Engineer: What surface of the target does this nanobody cover? The target is phospholipase C from Micromonospora, possibly just one domain of it.

Target sequence: MLDVGGDTGALIIYTGRDQHGREIEISRVDQGGAVRTHSAVRERIVRDGVFHSAVYPDLTAGLYTVWWDEETPAGTISVNGGSIAEFTWPTSPSRSA

Starting nanobody: QVQLVESGGALVQPGGSLRLSCAASGFTIIVAVMRWYRQAPGKEREWVAGILVIIDETKYEDSVKGRFTISRDDARNTVYLQMNSLKPEDTAVYYCAKAKNPDYFDEPAYWGQGTQVTVSS

Predicted starting complex, target first:
Amino acid sequence: MLDVGGDTGALIIYTGRDQHGREIEISRVDQGGAVRTHSAVRERIVRDGVFHSAVYPDLTAGLYTVWWDEETPAGTISVNGGSIAEFTWPTSPSRSA
Amino acid sequence: QVQLVESGGALVQPGGSLRLSCAASGFTIIVAVMRWYRQAPGKEREWVAGILVIIDETKYEDSVKGRFTISRDDARNTVYLQMNSLKPEDTAVYYCAKAKNPDYFDEPAYWGQGTQVTVSS
């Protein structure tokens, strides 16, 4: 009975230009780290400027791990339904404890 | 249920303008990638314009750049296509679509029913 699509949000991961082209993986915390969604950091040229980000539309609401690499978390972020979560790519990987 | 309902299609003269609307329900457009496609008789459906609403990033097929503008009204959960300087080759059924990916042109997840635009003298 889950399912109806009304419980989705989005995530933006902001980076510097040095991360252009990086595929950044995320996963739901409640599903562990095995099932991952990825998006590439792209230069975004919009009316009011230029920035670098990976964008994840239509995410099921929940708590997500943002991954620095296959084994290292960069952090966590909550995605709420109907909302856009914003995460700033860190200068170093998150320590998980 | 996800639904997309297009409206605004009409018969117009060359050089004229139209604004198409795509009313969305079952999801909020602010977290989505929305696109317009068109299909002329006997031809395949082709991409026209897209908006990654989250960051307001718009992209256009080359033949419509400078003439067509995609925009949104978040309060009405509606996407628009403003079409100016219309030409006979713009004659088509125009479809609104909800895409799965912001940067890849794979098959959209959902389509509207289409609205007919006819440009003729």
């Amino acid at each position: 009975m889950l399912d109806v699509g009304g419980d989705t949000g989005a995530l933006i991961i902001y980076t510097g230009r040095d991360q252009h082209g990086r595929e950044i993986e995320i996963s739901r915390v409640d599903q562990g780290g095995a099932v991952r969604t990825h998006s590439a950091v792209r230069e975004r040229i919009v009316r009011d400027g230029v920035f670098h980000s990976a964008v994840y539309p239509d995410l099921t609401a929940g708590l997500y791990t943002v991954w620095w690499d296959e084994e290292t978390p960069a952090g966590t972020i909550s995605v709420n339904g109907g909302s856009i979560a914003e995460f700033t790519w860190p200068t170093s990987p998150s320590r998980s404890a | 249920q996800v639904q997309l309902v297009e409206s605004g299609g009409a018969l117009v003269q060359p050089g004229g303008s139209l604004r198409l609307s795509c009313a969305a329900s079952g999801f909020t457009i602010i977290v989505a990638v929305m696109r317009w496609y068109r299909q002329a008789p006997g031809k395949e459906r082709e991409w026209v314009a897209g908006i990654l609403v989250i960051i307001d990033e718009t992209k256009y097929e080359d033949s419509v750049k400078g003439r067509f503008t995609i925009s949104r009204d978040d309060a009405r959960n509606t996407v628009y296509l403003q079409m100016n300087s219309l030409k006979p080759e713009d004659t088509a059924v125009y479809y609104c679509a909800k895409a799965k990916n912001p940067d890849y042109f794979d098959e959209p997840a959902y389509w509207g029913q289409g609205t007919q635009v006819t440009v003729s003298s």

Analyst: It covers several strands and their adjoining loops. There the target presents nonpolar Ala10, Ile12, Phe51, Val55, Pro57 and Ile84, along with charged Arg42, Arg44 and Asp58. All structures and binding changes here are computed, not measured in the lab.

Engineer: Binder Ile30, in CDR1, only grazes target Gly82 and Ile84. Does Ile30Lys weaken or strengthen binding?

Analyst: It strengthens predicted binding, and this candidate becomes the working design. Lys30 rests against target Ile84. Lysine probably suits this edge because its carbon chain can pack while its charged tip stays hydrated.

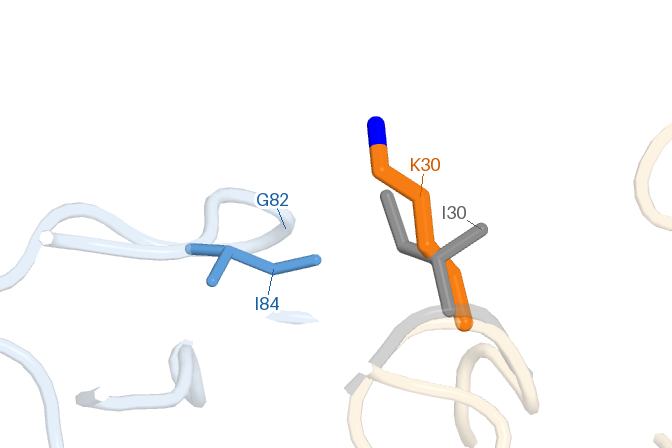
Ile30Lys beside target Gly82 and Ile84, with the old side chain gray, the new one orange and target residues blue. Each close-up shows one of several predicted models, with close polar atoms joined by dashes; some don't hold up in repeat predictions, and the text doesn't count them.

Engineer: Binder Ile55, in CDR2, lies against target Ile12, Arg44 and Phe51. Does Ile55Leu disrupt the association?

Analyst: Yes, modelled association suffers. Leu55 touches target Arg44, Phe51 and Val55 but leaves Ile12, and binder Ile54 loses target Val55. Moving the side chain's branch point seems to spoil the fit.

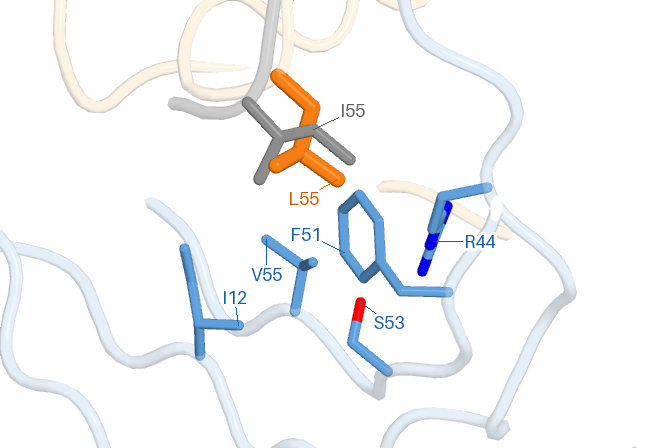
Ile55Leu among target Ile12, Arg44, Phe51 and Val55.

Engineer: In CDR2, Ile54 contacts target Ala10, Ile12, Val55, Pro57 and Ile84, and Glu57 forms a salt bridge with target Arg44. What is the prediction for complex formation with Ile54Tyr/Glu57Gln?

Analyst: It is strongly disfavoured, with no reliable binding arrangement predicted. Tyrosine may crowd the nonpolar patch, and glutamine removes a charge, but their effects can't be separated.

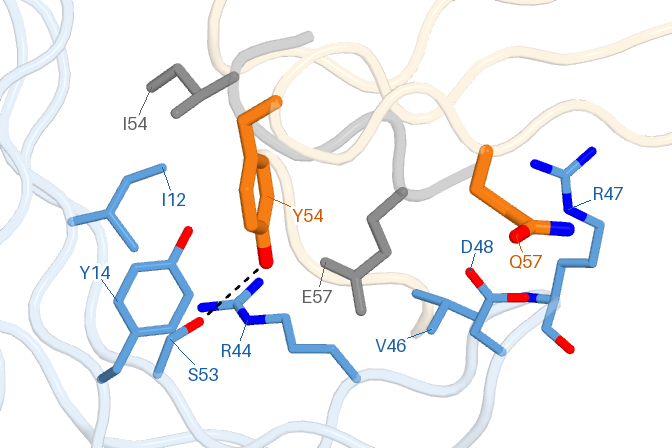
Ile54Tyr/Glu57Gln with target Ile12, Tyr14, Arg44 and Val46.

Engineer: Binder Lys98, in CDR3, forms a salt bridge with target Asp58. Can you tell me whether Lys98Ser damages the interface?

Analyst: Yes, binding is expected to suffer. Ser98 finds no consistent partner. Binder Lys100 pairs with target Asp58 instead, and binder Asp103 with target Arg42, but CDR2 loses some nonpolar packing. Serine is short and neutral, and the substitute pairings apparently don't compensate.

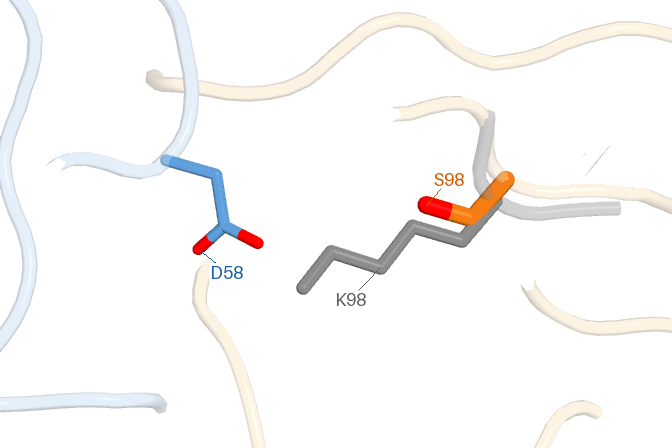
Lys98Ser with target Asp58.

Engineer: Back to binder Glu57 and its bridge to target Arg44. Does Glu57His weaken or strengthen binding?

Analyst: It greatly weakens predicted binding, leaving the nanobody's placement uncertain. Histidine is mostly neutral, so it probably can't replace a carboxylate beside arginine.

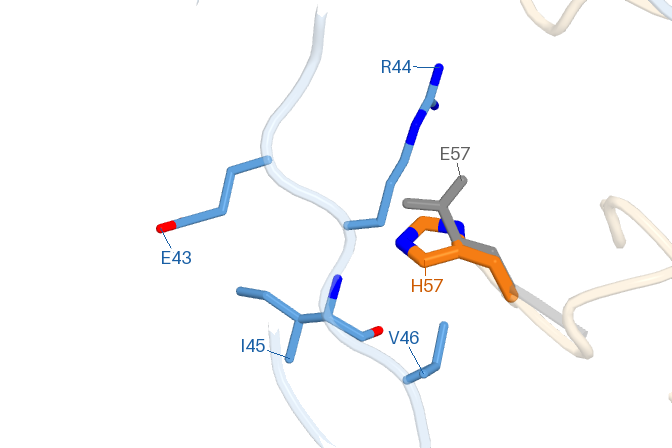
Glu57His laid onto the earlier design's pose, near target Arg44 and Val46.

Engineer: Binder Leu52, in CDR2, sits against target Val55. Does Leu52Ile disrupt the association?

Analyst: No, association is predicted to be strongly promoted, and Leu52Ile joins Ile30Lys in the working design. Ile52 itself only brushes target Arg44 and Val55, but binder Glu57 now packs against target Arg44 and Val46. The benefit may be indirect, with isoleucine's shape helping the loop settle.

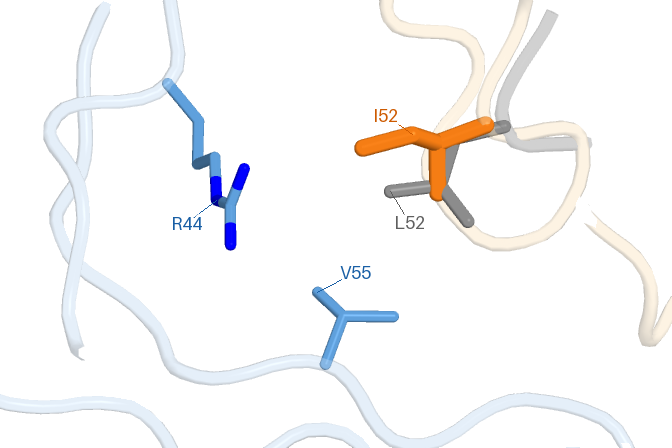
Leu52Ile with target Arg44 and Val55.

Engineer: In CDR1, Ala32 lightly touches target Pro57 and Asp58. In CDR3, Asp103 lies against target Arg42 and forms salt bridges with it and Arg44. How should Ala32Tyr/Asp103Ile affect complex formation?

Analyst: It is predicted to be heavily disfavoured, and no dependable pose emerges. Lost charge pairing, tyrosine's bulk or both could be responsible.

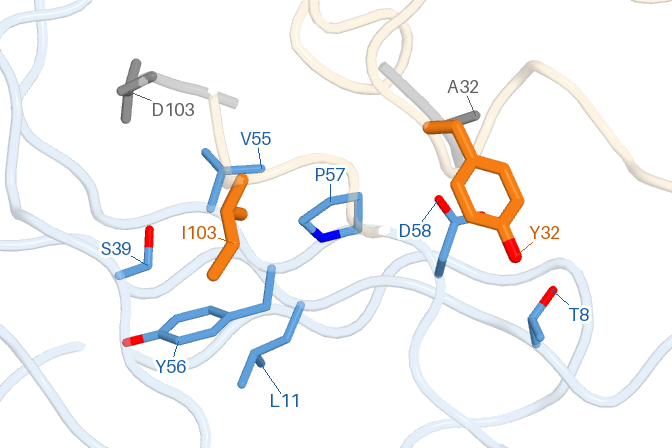
Ala32Tyr/Asp103Ile laid onto the earlier design's pose, near target Ser39, Val55, Pro57 and Asp58.

Engineer: Binder Thr28 skims target Gly82, and in the working design binder Lys30 hydrogen-bonds to that glycine's backbone. Would Thr28Ile/Lys30Phe damage the interface?

Analyst: Yes, predicted binding suffers badly, and the nanobody sits differently. Ile28 contacts target Val4, Gly9, Gly82, Ser83 and Ile84, while Phe30 meets target Ile12 and Ile84. Together, the greasier side chains may draw CDR1 into an arrangement that suits the rest of the interface less well.

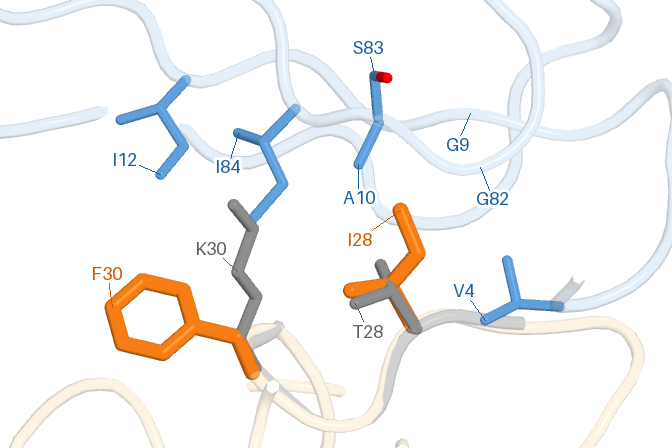
Thr28Ile/Lys30Phe near target Val4, Ile12, Gly82 and Ile84, with the old binder laid onto the new pose.

Engineer: Binder Val33, in CDR1, rests on target Pro57. Is binding weaker or stronger with Val33Met?

Analyst: Much weaker, as modelled. Met33 still touches target Pro57, but binder Pro102 loses that same partner, and binder Glu57 loses target Val46. The longer side chain may push the neighbouring loops out of position.

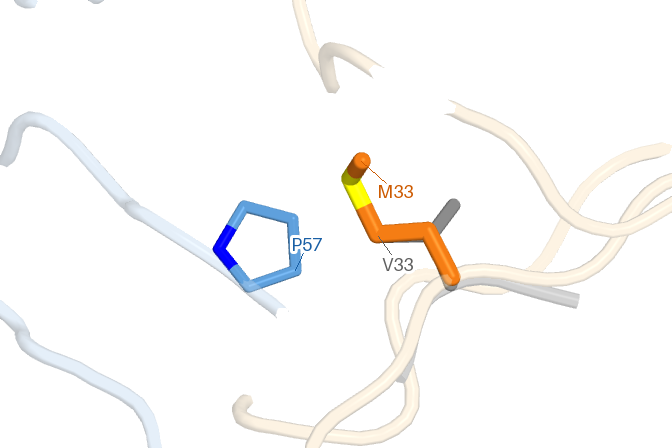
Val33Met with target Pro57.

Engineer: Binder Glu57 now lies along target Arg44 and Val46, besides making its salt bridge. Does Glu57Trp disrupt the association?

Analyst: Yes, severely in the prediction, which yields no trustworthy placement. Tryptophan offers plenty of packing surface, but that presumably can't replace the negative charge.

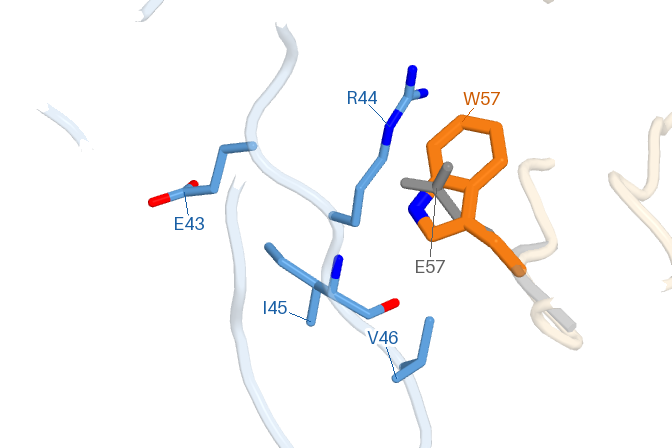
Glu57Trp overlaid on the earlier design's pose, beside target Glu43 through Val46.

Engineer: At that same binder position, facing target Arg44 and Val46, what would Glu57Tyr do to complex formation?

Analyst: It is predicted to be strongly disfavoured, and the binding geometry is unresolved. Tyrosine's hydroxyl can hydrogen-bond, but as with histidine and tryptophan, the likely trouble is a bulky ring without a negative charge.

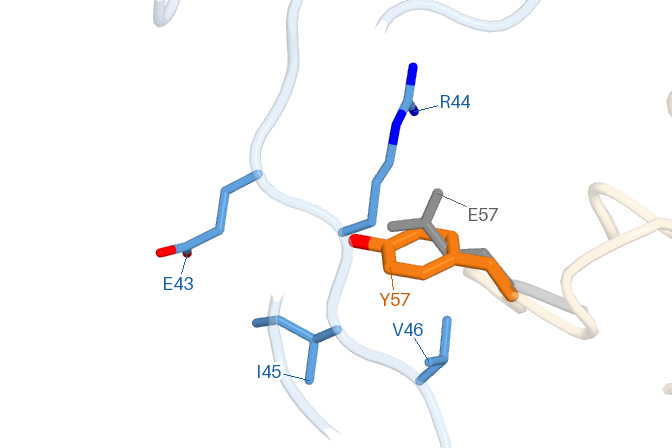
Glu57Tyr overlaid on the earlier design's pose, beside target Glu43 through Val46.

Engineer: Binder Glu57 pairs with target Arg44, and binder Asp103 with target Arg42 and Arg44. Can you say whether Glu57Gln/Asp103Gln damages the interface?

Analyst: Yes, binding is expected to suffer greatly, and no convincing complex emerges. Amides remain polar but can't form salt bridges, which points to charge. This candidate doesn't show how much each mutation costs.

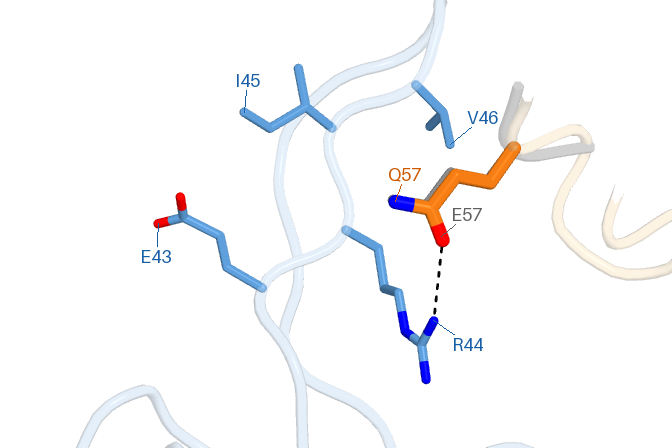
The Glu57Gln mutation with target Glu43 through Val46.

Engineer: In CDR1, Val31 touches target Gly9, Ala10 and Gly82, and shares a backbone-to-backbone hydrogen bond with target Asp58. Does Val31Tyr weaken or strengthen binding?

Analyst: It weakens computed binding. Tyr31 keeps those contacts, adds target Thr8, Ser83 and Ile84, and hydrogen-bonds to the target backbone at Gly82 and Ser83. However, binder Ile54 loses target Pro57. Accommodating the ring may cost more than it gains, though the contacts alone don't explain the decline.

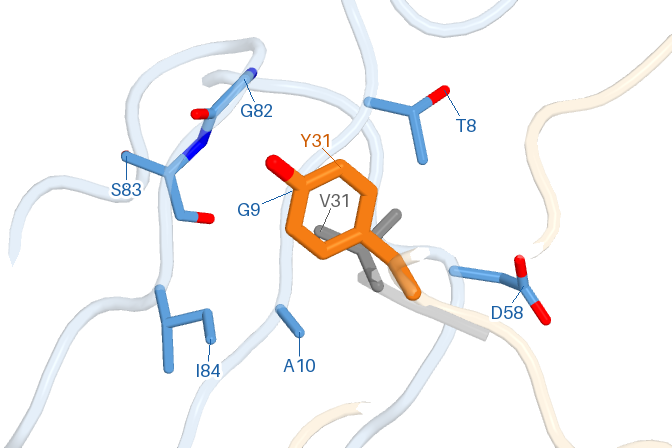
Val31Tyr among target Gly9, Ala10, Asp58, Gly82 and Ser83.

Engineer: Binder Ile55 now nestles among target Ile12, Arg44, Phe51 and Val55. Does Ile55Phe disrupt the association?

Analyst: Yes, modelled association is badly disrupted. Phe55 keeps the same partners, and binder Lys98 adds packing against target Asp58, but binder Ile54 loses target Val55, as it does with Ile55Leu. That suggests isoleucine's shape matters, although such small contact changes hardly account for so large a drop.

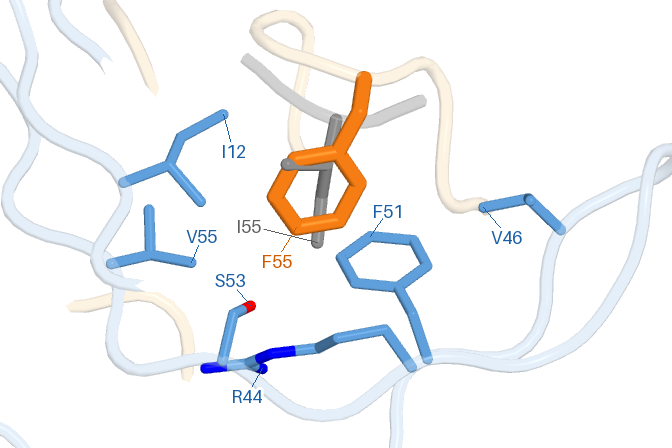
Ile55Phe among target Ile12, Arg44, Phe51 and Val55.

Engineer: In CDR3, Pro102 lies against target Val55 and Pro57. What is the outlook for complex formation with Pro102Asn?

Analyst: It is predicted to be strongly disfavoured. Asn102 keeps target Pro57 and hydrogen-bonds to target Ser39 and the backbone of Val55. Yet binder Asp103 loses its packing against target Arg42 and its bridge to Arg44. Proline's rigidity probably helps aim that neighbouring aspartate.

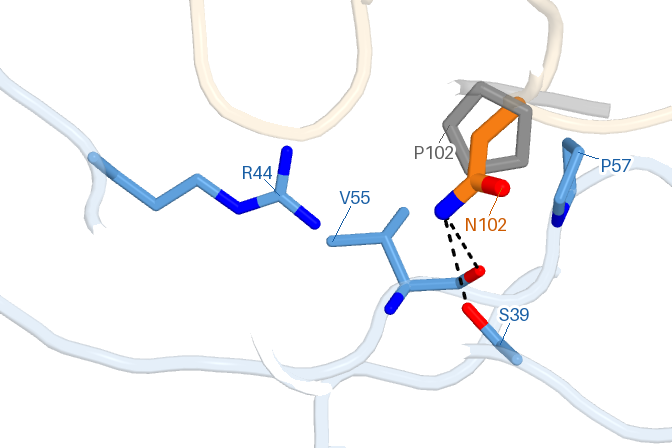
Pro102Asn with target Ser39, Arg44, Val55 and Pro57.

Engineer: Binder Asp103 pairs with both of those target arginines. Would Asp103Gln alone damage the interface?

Analyst: Yes, predicted binding falls sharply, with no well-defined pose. This mutation is harmful even with binder Glu57 intact, probably because the arginines need an acidic partner in CDR3 too.

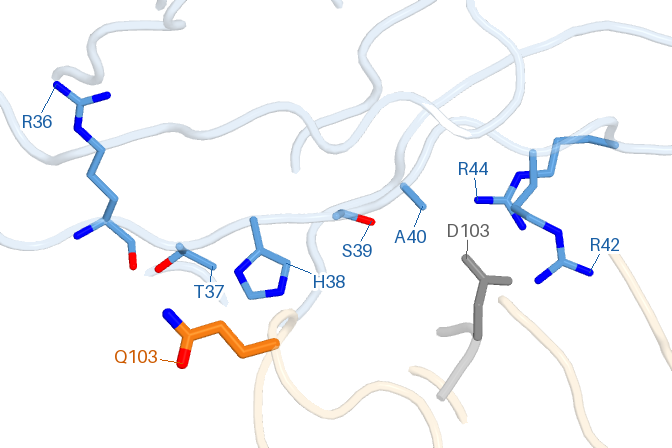
Asp103Gln laid onto the earlier design's pose, near target Ser39, Arg42 and Arg44.

Engineer: And if Asp103Trp replaces that same partner of target Arg42 and Arg44, does binding weaken or strengthen?

Analyst: It is predicted to weaken greatly, and the nanobody can't be placed reliably. Bulk may contribute, but loss of charge is the simplest explanation shared by glutamine, tryptophan and the earlier candidate containing isoleucine here.

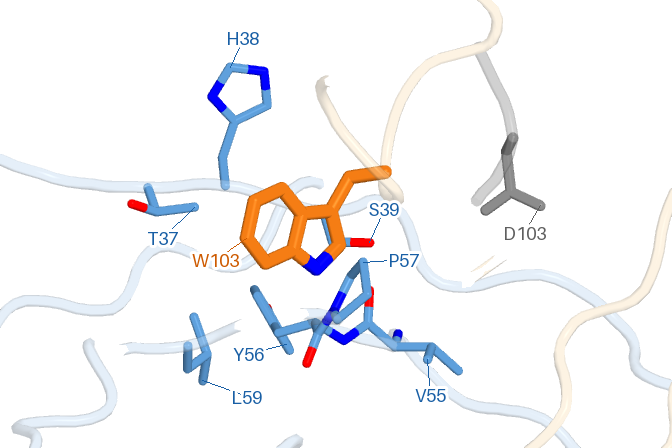
Asp103Trp laid onto the earlier design's pose, near target His38, Ser39, Val55 and Pro57.

Engineer: Returning to binder Val33, against target Pro57, does Val33Gln disrupt the association?

Analyst: Yes, computed association is severely disrupted, and the contacts are too uncertain to describe. Polar glutamine and nonpolar methionine both fare poorly, suggesting that this spot needs a compact side chain.

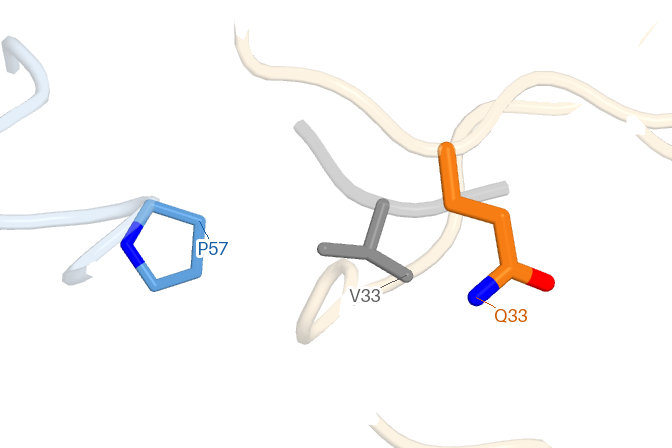
Val33Gln with target Pro57.

Engineer: Binder Ala32 has only glancing contact with target Pro57 and Asp58, while binder Ile54 spans target Ala10, Ile12, Val55, Pro57 and Ile84. What is predicted for complex formation with Ala32Ser/Ile54Pro?

Analyst: It is predicted to be favoured, and both mutations enter the working design. Ser32 hydrogen-bonds to target Asp58, while Pro54 keeps only target Ala10 and Ile84. The new bond, a stiffer CDR2 or both may outweigh the lost packing, but neither mutation can be credited alone.

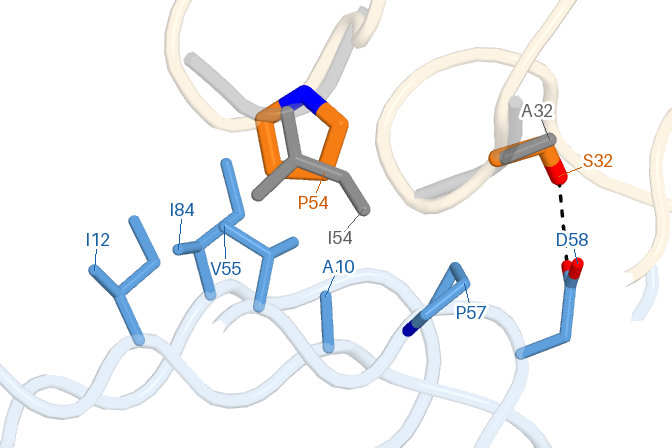
Ala32Ser/Ile54Pro with target Ala10, Pro57, Asp58 and Ile84.

Engineer: Which candidate ranks best overall?

Analyst: The one carrying Ile30Lys/Ala32Ser/Leu52Ile/Ile54Pro. Its predicted binding is far better than the starting nanobody's, and its interface is modelled with confidence.

Its sequence is: QVQLVESGGALVQPGGSLRLSCAASGFTIKVSVMRWYRQAPGKEREWVAGIIVPIDETKYEDSVKGRFTISRDDARNTVYLQMNSLKPEDTAVYYCAKAKNPDYFDEPAYWGQGTQVTVSS

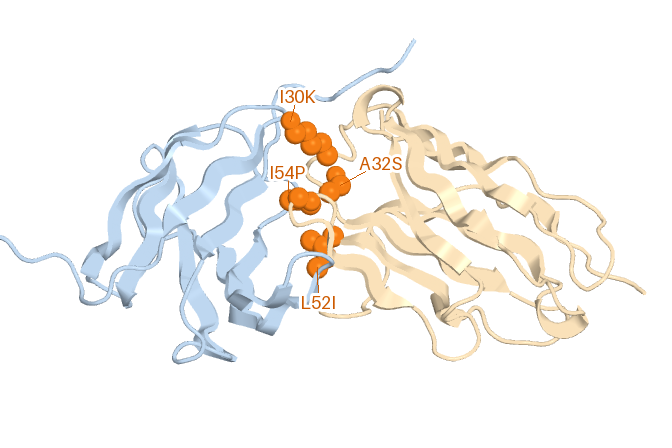
The whole final complex, with the target pale blue, the binder pale orange and side chains that differ from the start as orange spheres.

Engineer: So what does this target want from a binder?

Analyst: The predictions favour acidic side chains facing its arginines: binder Glu57 at target Arg44, and binder Asp103 beside target Arg42 and Arg44, probably positioned by binder Pro102. Target Asp58 is best served by a salt bridge from binder Lys98, accompanied in the top candidate by hydrogen bonds from binder Ser32 and the backbone of Val31.

Over the nonpolar surface, they favour compact, beta-branched binder residues: Val31, Val33, Ile52 and Ile55. Binder Lys30 suits the edge near target Ile84, and binder Pro54 is supported only in combination with Ser32.

They argue against neutralising binder positions 57, 98 or 103, lengthening 33, swapping the proline at 102 for asparagine, putting aromatic rings at 31 or 55, or making 28 and 30 greasy together. Even leucine at 55 lowers predicted binding, and extra local contacts seem a poor trade when they disturb the packing and charge pairs nearby.